# Mutating a nanobody against a nucleotidyltransferase domain protein

Target, polymerase beta nucleotidyltransferase domain-containing protein: MHLSEECKKKIVDFLREKFKPKFIYLFGSFAKGEGREDSDIDLAIYTDEVIGPYDLFLAANLLSFEVKRDVQIVHLKDTTTVFAAQIVGTREVLYCEDEQQMAYYNIRALKDYAKLNEERKMILDAIERDGKIYG

Starting binder, a 117-residue nanobody (VHH): QVQLVESGGGLVQAGGSLRLSCAASGIIFSDYSMAWYRQDPGKQRALVARIFTEGLALYDDSVKGRFTISRDNAKNTVHLQMNSLKPEDTAVYYCNANHFLTRVKYWGQGTQVTVSS

In silico complex, binder last:
Amino acid sequence: MHLSEECKKKIVDFLREKFKPKFIYLFGSFAKGEGREDSDIDLAIYTDEVIGPYDLFLAANLLSFEVKRDVQIVHLKDTTTVFAAQIVGTREVLYCEDEQQMAYYNIRALKDYAKLNEERKMILDAIERDGKIYG
Amino acid sequence: QVQLVESGGGLVQAGGSLRLSCAASGIIFSDYSMAWYRQDPGKQRALVARIFTEGLALYDDSVKGRFTISRDNAKNTVHLQMNSLKPEDTAVYYCNANHFLTRVKYWGQGTQVTVSS
Repeated sequence: MHLSEECKKKIVDFLREKFKPKFIYLFGSFAKGEGREDSDIDLAIYTDEVIGPYDLFLAANLLSFEVKRDVQIVHLKDTTTVFAAQIVGTREVLYCEDEQQMAYYNIRALKDYAKLNEERKMILDAIERDGKIYG
Repeated sequence: QVQLVESGGGLVQAGGSLRLSCAASGIIFSDYSMAWYRQDPGKQRALVARIFTEGLALYDDSVKGRFTISRDNAKNTVHLQMNSLKPEDTAVYYCNANHFLTRVKYWGQGTQVTVSS
């Protein structure tokens, strides 16, 4: 199932007031239209400001009571290369105030992931070559 | 090994009170928000109340003014004081711990609360 437009509006209004993000992504099961009654709402925000992990956690729990469903919030600046690429690749954009900055972030996230995969390929190819020699 | 063990459930008449307790082990208790959820037959678990390390408590509207969540960080316990109980409060109540940084969740096995009219 998908999130209702009313739920999305509540999420956007809350996050804009709390963190003033430049953009907000929905990801995970609800972004894919595969949400269930017990699914979490997975949200990613981007801002130039540093947000403490406790502040993100508190906000997620406050929002959870408002939308009657567990909420997770990540700050895109604090995600790993693999996780950022997963978010970007599966995202639904809920809010964006600067399309160019969002596009730059998305491109950077996917480039970093591609570079990581090239490095891992070289390692895996070396292991496979050595294994064939011994085996 | 992480364990959350609920106690204090039972059968009570409408208008009565119960106090649920949850004892946590195997975690650094101060790193977790603690919560009570409840589950009606055939439905998903619903959040009832949550309490943060510093004592801030949040409640579902259906229980505000009747239920009080509290935690004892020295004993690694969380409690739910349930007053003015109604038949609609009948459910299995689950203790939940959620890490503020890693967001890892742990659940107890649940304790039955039955409110008769």

The site centred on a helical stretch of the target bearing Pro53, Tyr54, Phe57, Leu58, Asn61, Leu62 and Phe65. The nanobody's CDR loops covered much of this largely hydrophobic surface. Beside it lay the target's charged loop residues Glu37, Asp38, Asp40, Lys68 and Asp70, met by the binder's framework and by Lys105 of CDR3. Numbering is sequential along each chain and follows no antibody scheme.

Nothing was assayed: all structures and effects on binding were model predictions. Each candidate was made from the best design so far, called the parent, and compared with it.

## 1. S33M

S33M was predicted to reduce affinity sharply compared with the parent. In CDR1, the small Ser33 had rested against target Phe57. With methionine, the model could not place the binder reliably, so the new contacts were unknown. A plausible inference was that a long side chain did not fit beside the aromatic ring.

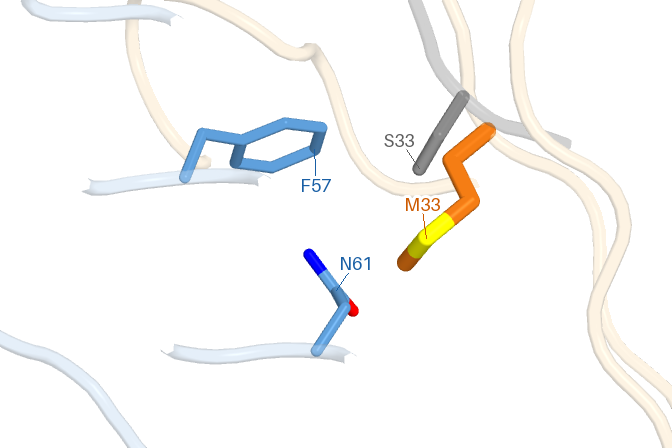
S33M beside target Phe57 and Asn61, with the old side chain in gray, the new one in orange and target residues in blue. Only one of the repeated predictions is pictured each time, with dashes for its possible hydrogen bonds; the discussion ignores those that don't recur across predictions.

## 2. Y59L/H99W

Benchmarked against the parent, Y59L/H99W ranked lower for predicted binding. Tyr59 in CDR2 had only grazed target Phe65, as His99 in CDR3 had grazed target Phe57. The candidate had no dependable binding geometry. Such marginal contacts did not explain the loss, and neither mutation could be blamed alone.

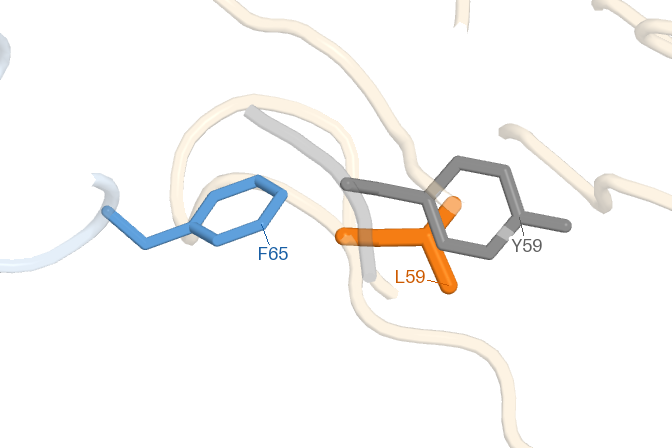
Y59L shown with target Phe65.

## 3. L58V/F100L

Introduced into the binder, L58V/F100L severely compromised modelled affinity. Leu58 in CDR2 had lain against target Asn61, Leu62 and Phe65, and Phe100 in CDR3 against target Tyr54 and Phe57. No trustworthy arrangement emerged for the mutant complex. Both replacements were hydrophobic but smaller, suggesting that reach or shape mattered at one or both positions.

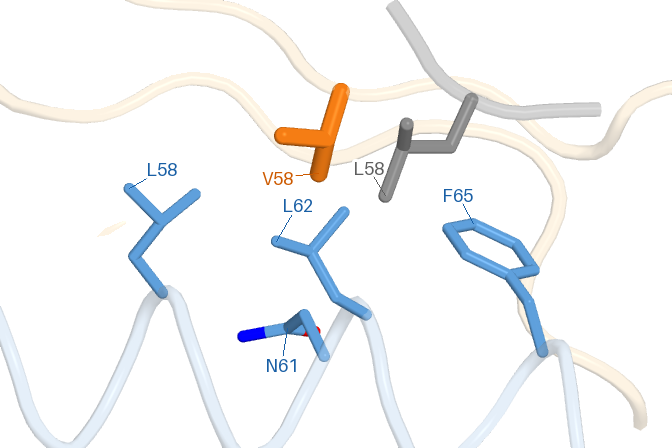
Binder L58V shown with target Leu58, Asn61, Leu62 and Phe65.

## 4. R50K/Y59T

R50K/Y59T was predicted to weaken binding greatly. Arg50 in CDR2 had hydrogen-bonded to target Asn61 and touched Phe65, which binder Tyr59 only brushed. The mutant's placement was uncertain. Lysine keeps the charge but lacks arginine's flat, hydrogen-bonding guanidinium group, a possible cause that could not be separated from Y59T. The starting design remained the parent.

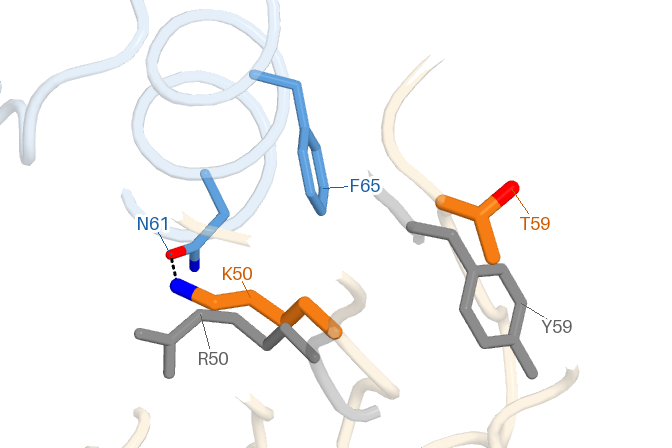
R50K/Y59T shown with target Asn61 and Phe65.

## 5. E54D

Against the parent, E54D ranked higher for predicted binding. Like the glutamate before it, Asp54 in CDR2 touched target Tyr54 and hydrogen-bonded to it. Elsewhere, binder Leu56 gained contact with target Leu58, while binder Arg50 left target Phe65. The shorter acid may have kept the hydrogen bond while letting the loop settle closer to the helix. This candidate became the parent.

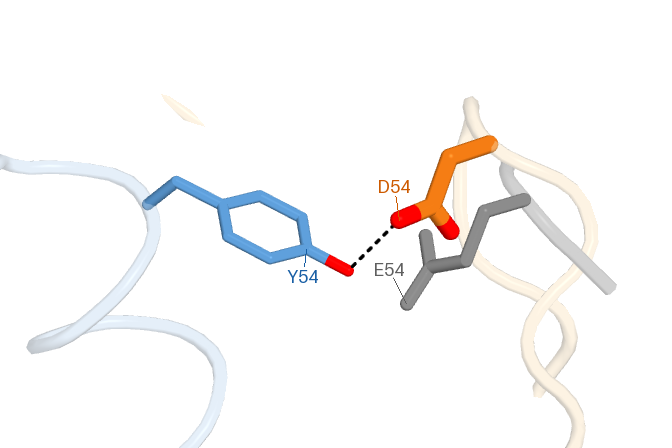
Binder E54D shown with target Tyr54.

## 6. D54M

With D54M, computed affinity was badly compromised. Met54 made no lasting contact with the target, whereas aspartate had both touched and hydrogen-bonded to target Tyr54. Framework Gln44 gained hydrogen bonds to the backbone of target Glu37 and Asp38, evidently without compensating. Methionine is a poor partner for a tyrosine hydroxyl, which probably contributed. Asp54 was kept.

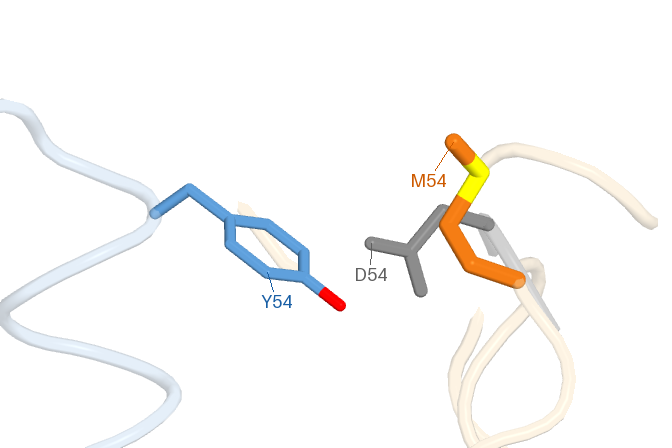
Binder D54M shown with target Tyr54.

## 7. N98Q/F100Y

N98Q/F100Y was predicted to enhance affinity over the parent. In CDR3, Gln98 kept the contact that asparagine had made with target Phe57. Binder Phe100 had touched only Phe57 in this parent, but Tyr100 reached target Pro53 and Tyr54 as well. Binder Arg50 also came against Phe57, while binder Arg103 lost a hydrogen bond to target Gln72.

Fuller coverage of the aromatic patch was a reasonable explanation, although neither mutation was tested alone. Both joined E54D in the new parent.

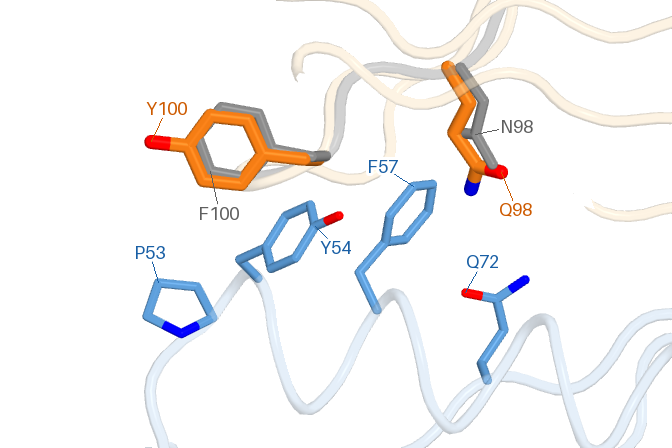
N98Q/F100Y shown with target Pro53, Tyr54, Phe57 and Gln72.

## 8. K105T

Benchmarked against this parent, K105T ranked lower for predicted binding. Binder Lys105 had formed salt bridges with target Asp40 and Asp70, and the short, neutral threonine found no stable partner. Binder Arg50 also lost target Phe57, and binder Asp54 no longer nestled against target Tyr54. Removing the positive charge beside the acidic pair was the likeliest cause.

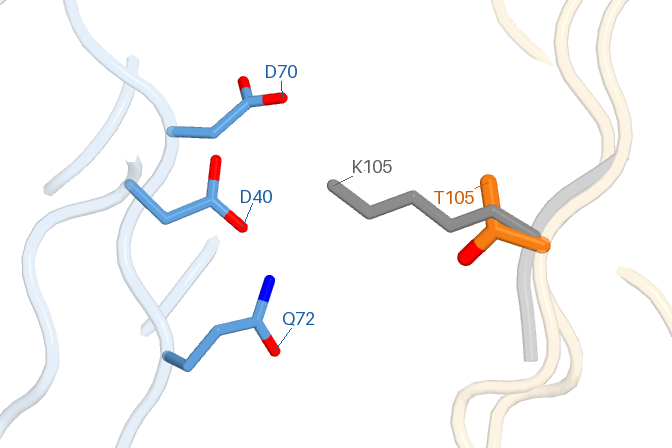
K105T shown with target Asp40, Asp70 and Gln72.

## 9. F52I/Q98Y

Introducing F52I/Q98Y gave a much poorer modelled affinity. Phe52 in CDR2 had spanned target Tyr54, Phe57, Leu58 and Asn61, and isoleucine retained only Tyr54 and Phe57. Binder Tyr98 stayed on Phe57 and added a hydrogen bond to target Gln72. Binder Arg50 and Arg103 both lost Phe57, and binder Leu56 lost target Leu58. Removing the broad ring may have loosened the interface, though crowding by Tyr98 could also have contributed.

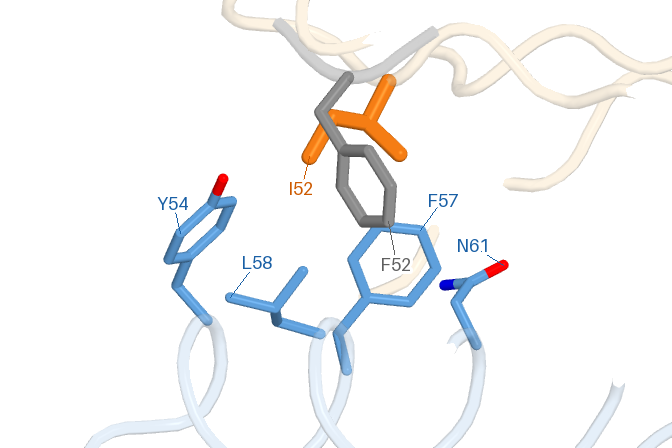
F52I shown with target Tyr54, Phe57, Leu58 and Asn61.

## 10. Y100W

Y100W was predicted to reduce affinity relative to the parent. Tryptophan met target Pro53, Tyr54 and Phe57, just as tyrosine had. The losses lay nearby, in the packing of binder Arg50 against target Phe57 and of binder Asp54 against target Tyr54. The larger indole may have disturbed these residues without reaching any new partner.

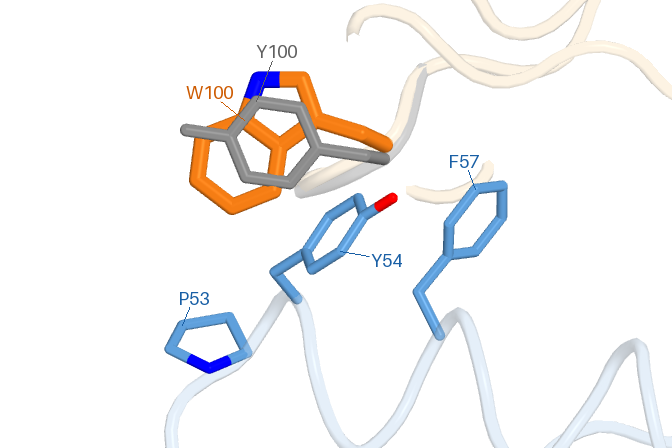
Y100W shown with target Pro53, Tyr54 and Phe57.

## 11. D54G

The D54G candidate ranked below the parent for predicted binding. Glycine gave up aspartate's hydrogen bond and packing with target Tyr54, and binder Arg50 again lost target Phe57. Alongside D54M, this suggested that aspartate offered a useful polar group as well as small size.

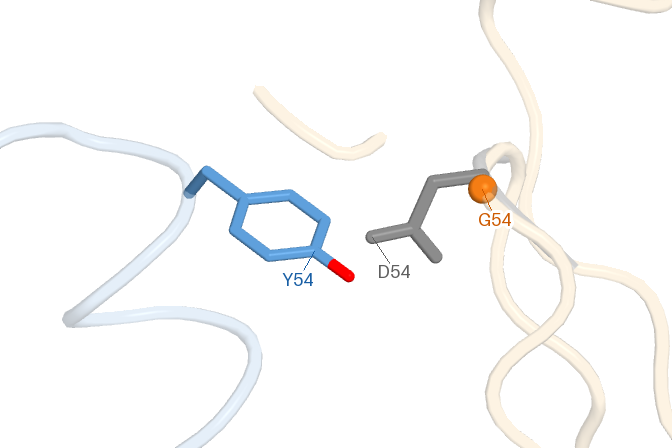
Binder D54G shown with target Tyr54.

## 12. L58V/Y59R

Introduced together, L58V/Y59R strongly compromised computed affinity. Binder Val58 kept leucine's contacts with target Leu62 and Phe65 but fell short of Asn61. Arg59, like tyrosine, only skimmed Phe65. Binder Arg50 shifted from target Phe57 to Phe65, binder Tyr100 lost target Pro53, and binder Asp54 lost its packing against target Tyr54. Both candidates containing L58V had fared badly, hinting that leucine's length mattered, but each carried another mutation.

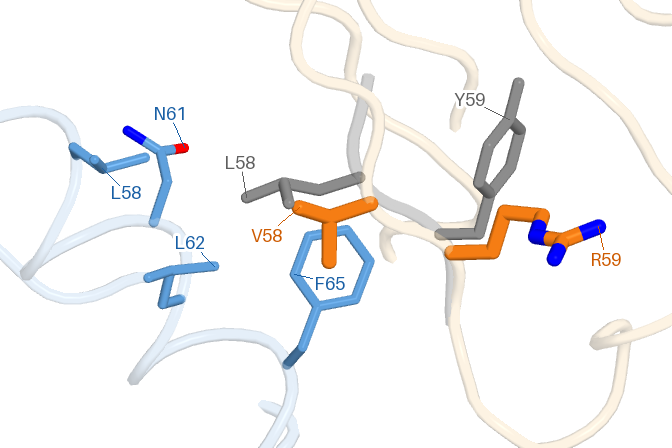
Binder L58V/Y59R shown with target Leu58, Asn61, Leu62 and Phe65.

## 13. D54V/R103L

D54V/R103L was predicted to cut affinity substantially. Val54 still touched target Tyr54 but could not replace aspartate's hydrogen bond, although binder Thr53 now bonded to that tyrosine through its backbone and side chain. In CDR3, Leu103 kept arginine's contact with target Phe57, while binder Arg50 lost its own. The outcome fitted a preference for an acid at binder position 54, but the share due to R103L was unknown.

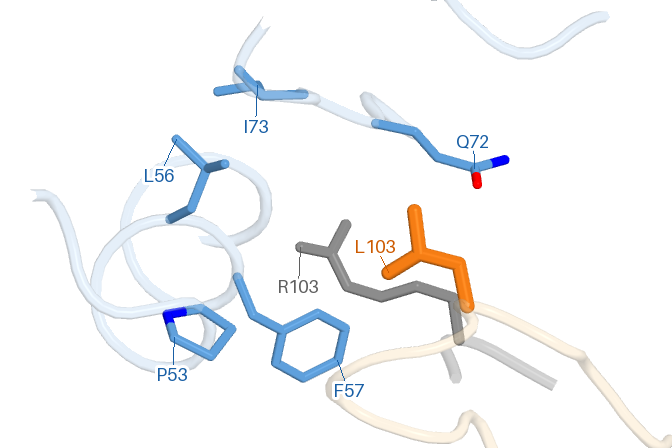
R103L shown with target Pro53, Leu56, Phe57, Gln72 and Ile73.

## 14. L58A/Y100D

Benchmarked against the parent, L58A/Y100D ranked far lower for predicted binding. Binder Ala58 reached only target Phe65, giving up Asn61 and Leu62. Asp100 lost target Pro53 and set a charge against the rings of Tyr54 and Phe57. Binder Arg50 left Phe57 and binder Phe52 left Tyr54, while framework Gln44 gained hydrogen bonds to the backbone of target Glu37 and Asp38. Either mutation could have hurt by reducing hydrophobic coverage of the helix.

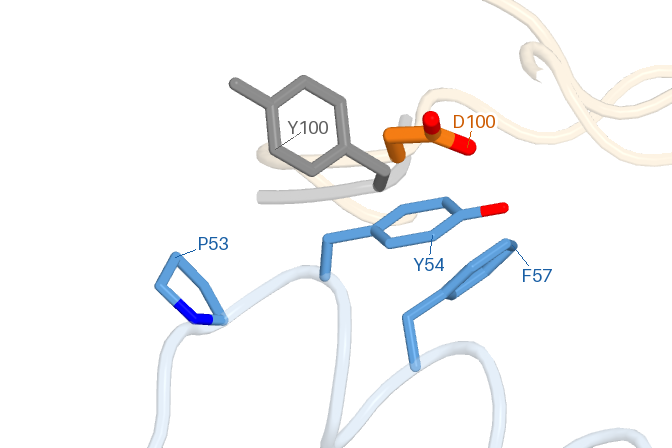
Y100D shown with target Pro53, Tyr54 and Phe57.

## 15. Q98H

With Q98H, modelled affinity was roughly conserved. Histidine lay against target Phe57 as glutamine had, although binder Arg103 lost contact with that ring. Position 98 appeared to tolerate either medium-sized polar side chain. The parent, with Gln98, was retained.

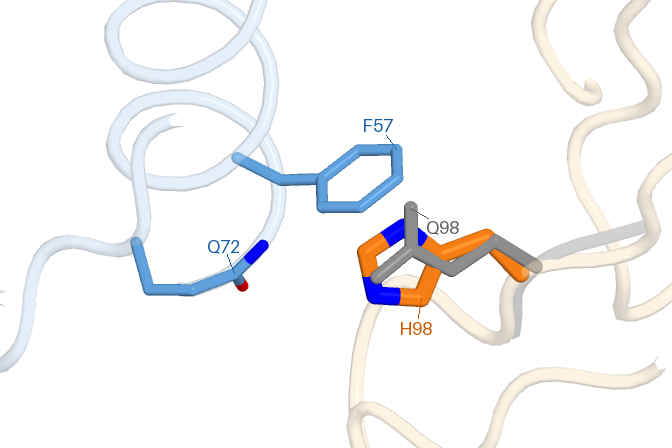
Q98H shown with target Phe57 and Gln72.

## Final design and the target's preferences

The best design was candidate 7, carrying E54D/N98Q/F100Y. It ranked far above the start for predicted binding, and its interface was modelled with confidence.

Final sequence: QVQLVESGGGLVQAGGSLRLSCAASGIIFSDYSMAWYRQDPGKQRALVARIFTDGLALYDDSVKGRFTISRDNAKNTVHLQMNSLKPEDTAVYYCNAQHYLTRVKYWGQGTQVTVSS

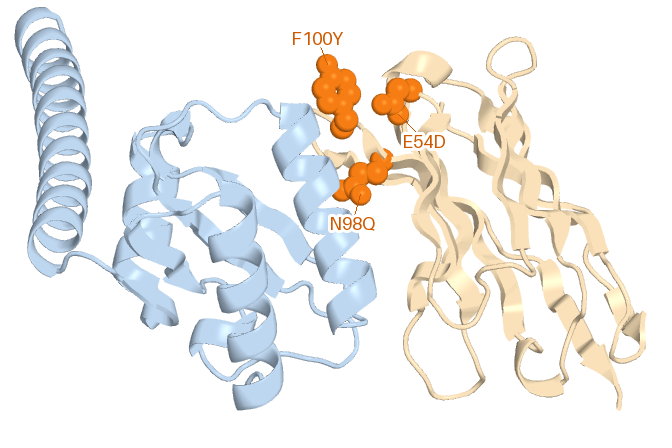
The whole final complex, with the target in pale blue, the binder in pale orange and the side chains that differ from the start as orange spheres.

The predictions favored close, well-fitted coverage of the target's helix. Target Phe57 was the hub, surrounded by binder Ser33, Arg50, Phe52, Gln98, Tyr100 and Arg103. On the binder, the preferred set was a small residue at 33, arginine at 50 and 103, phenylalanine at 52, glutamine or histidine at 98 and tyrosine at 100, with leucine at 58 covering target Asn61, Leu62 and Phe65. The evidence for binder positions 50, 52, 58 and 103 came only from paired mutations.

Around that core, the predictions favored a short acid at binder position 54 to hydrogen-bond with target Tyr54, and lysine at 105 to pair with target Asp40 and Asp70. Framework Tyr37, Gln44, Leu47 and Asp60 also met the target but were never varied.

The clearest changes to avoid in the binder were methionine at 33, tryptophan at 100, and removal of the charged side chains at 54 or 105. Smaller residues at 52, 58 or 100 also appeared only in candidates with much weaker predicted binding, even where new hydrogen bonds formed elsewhere.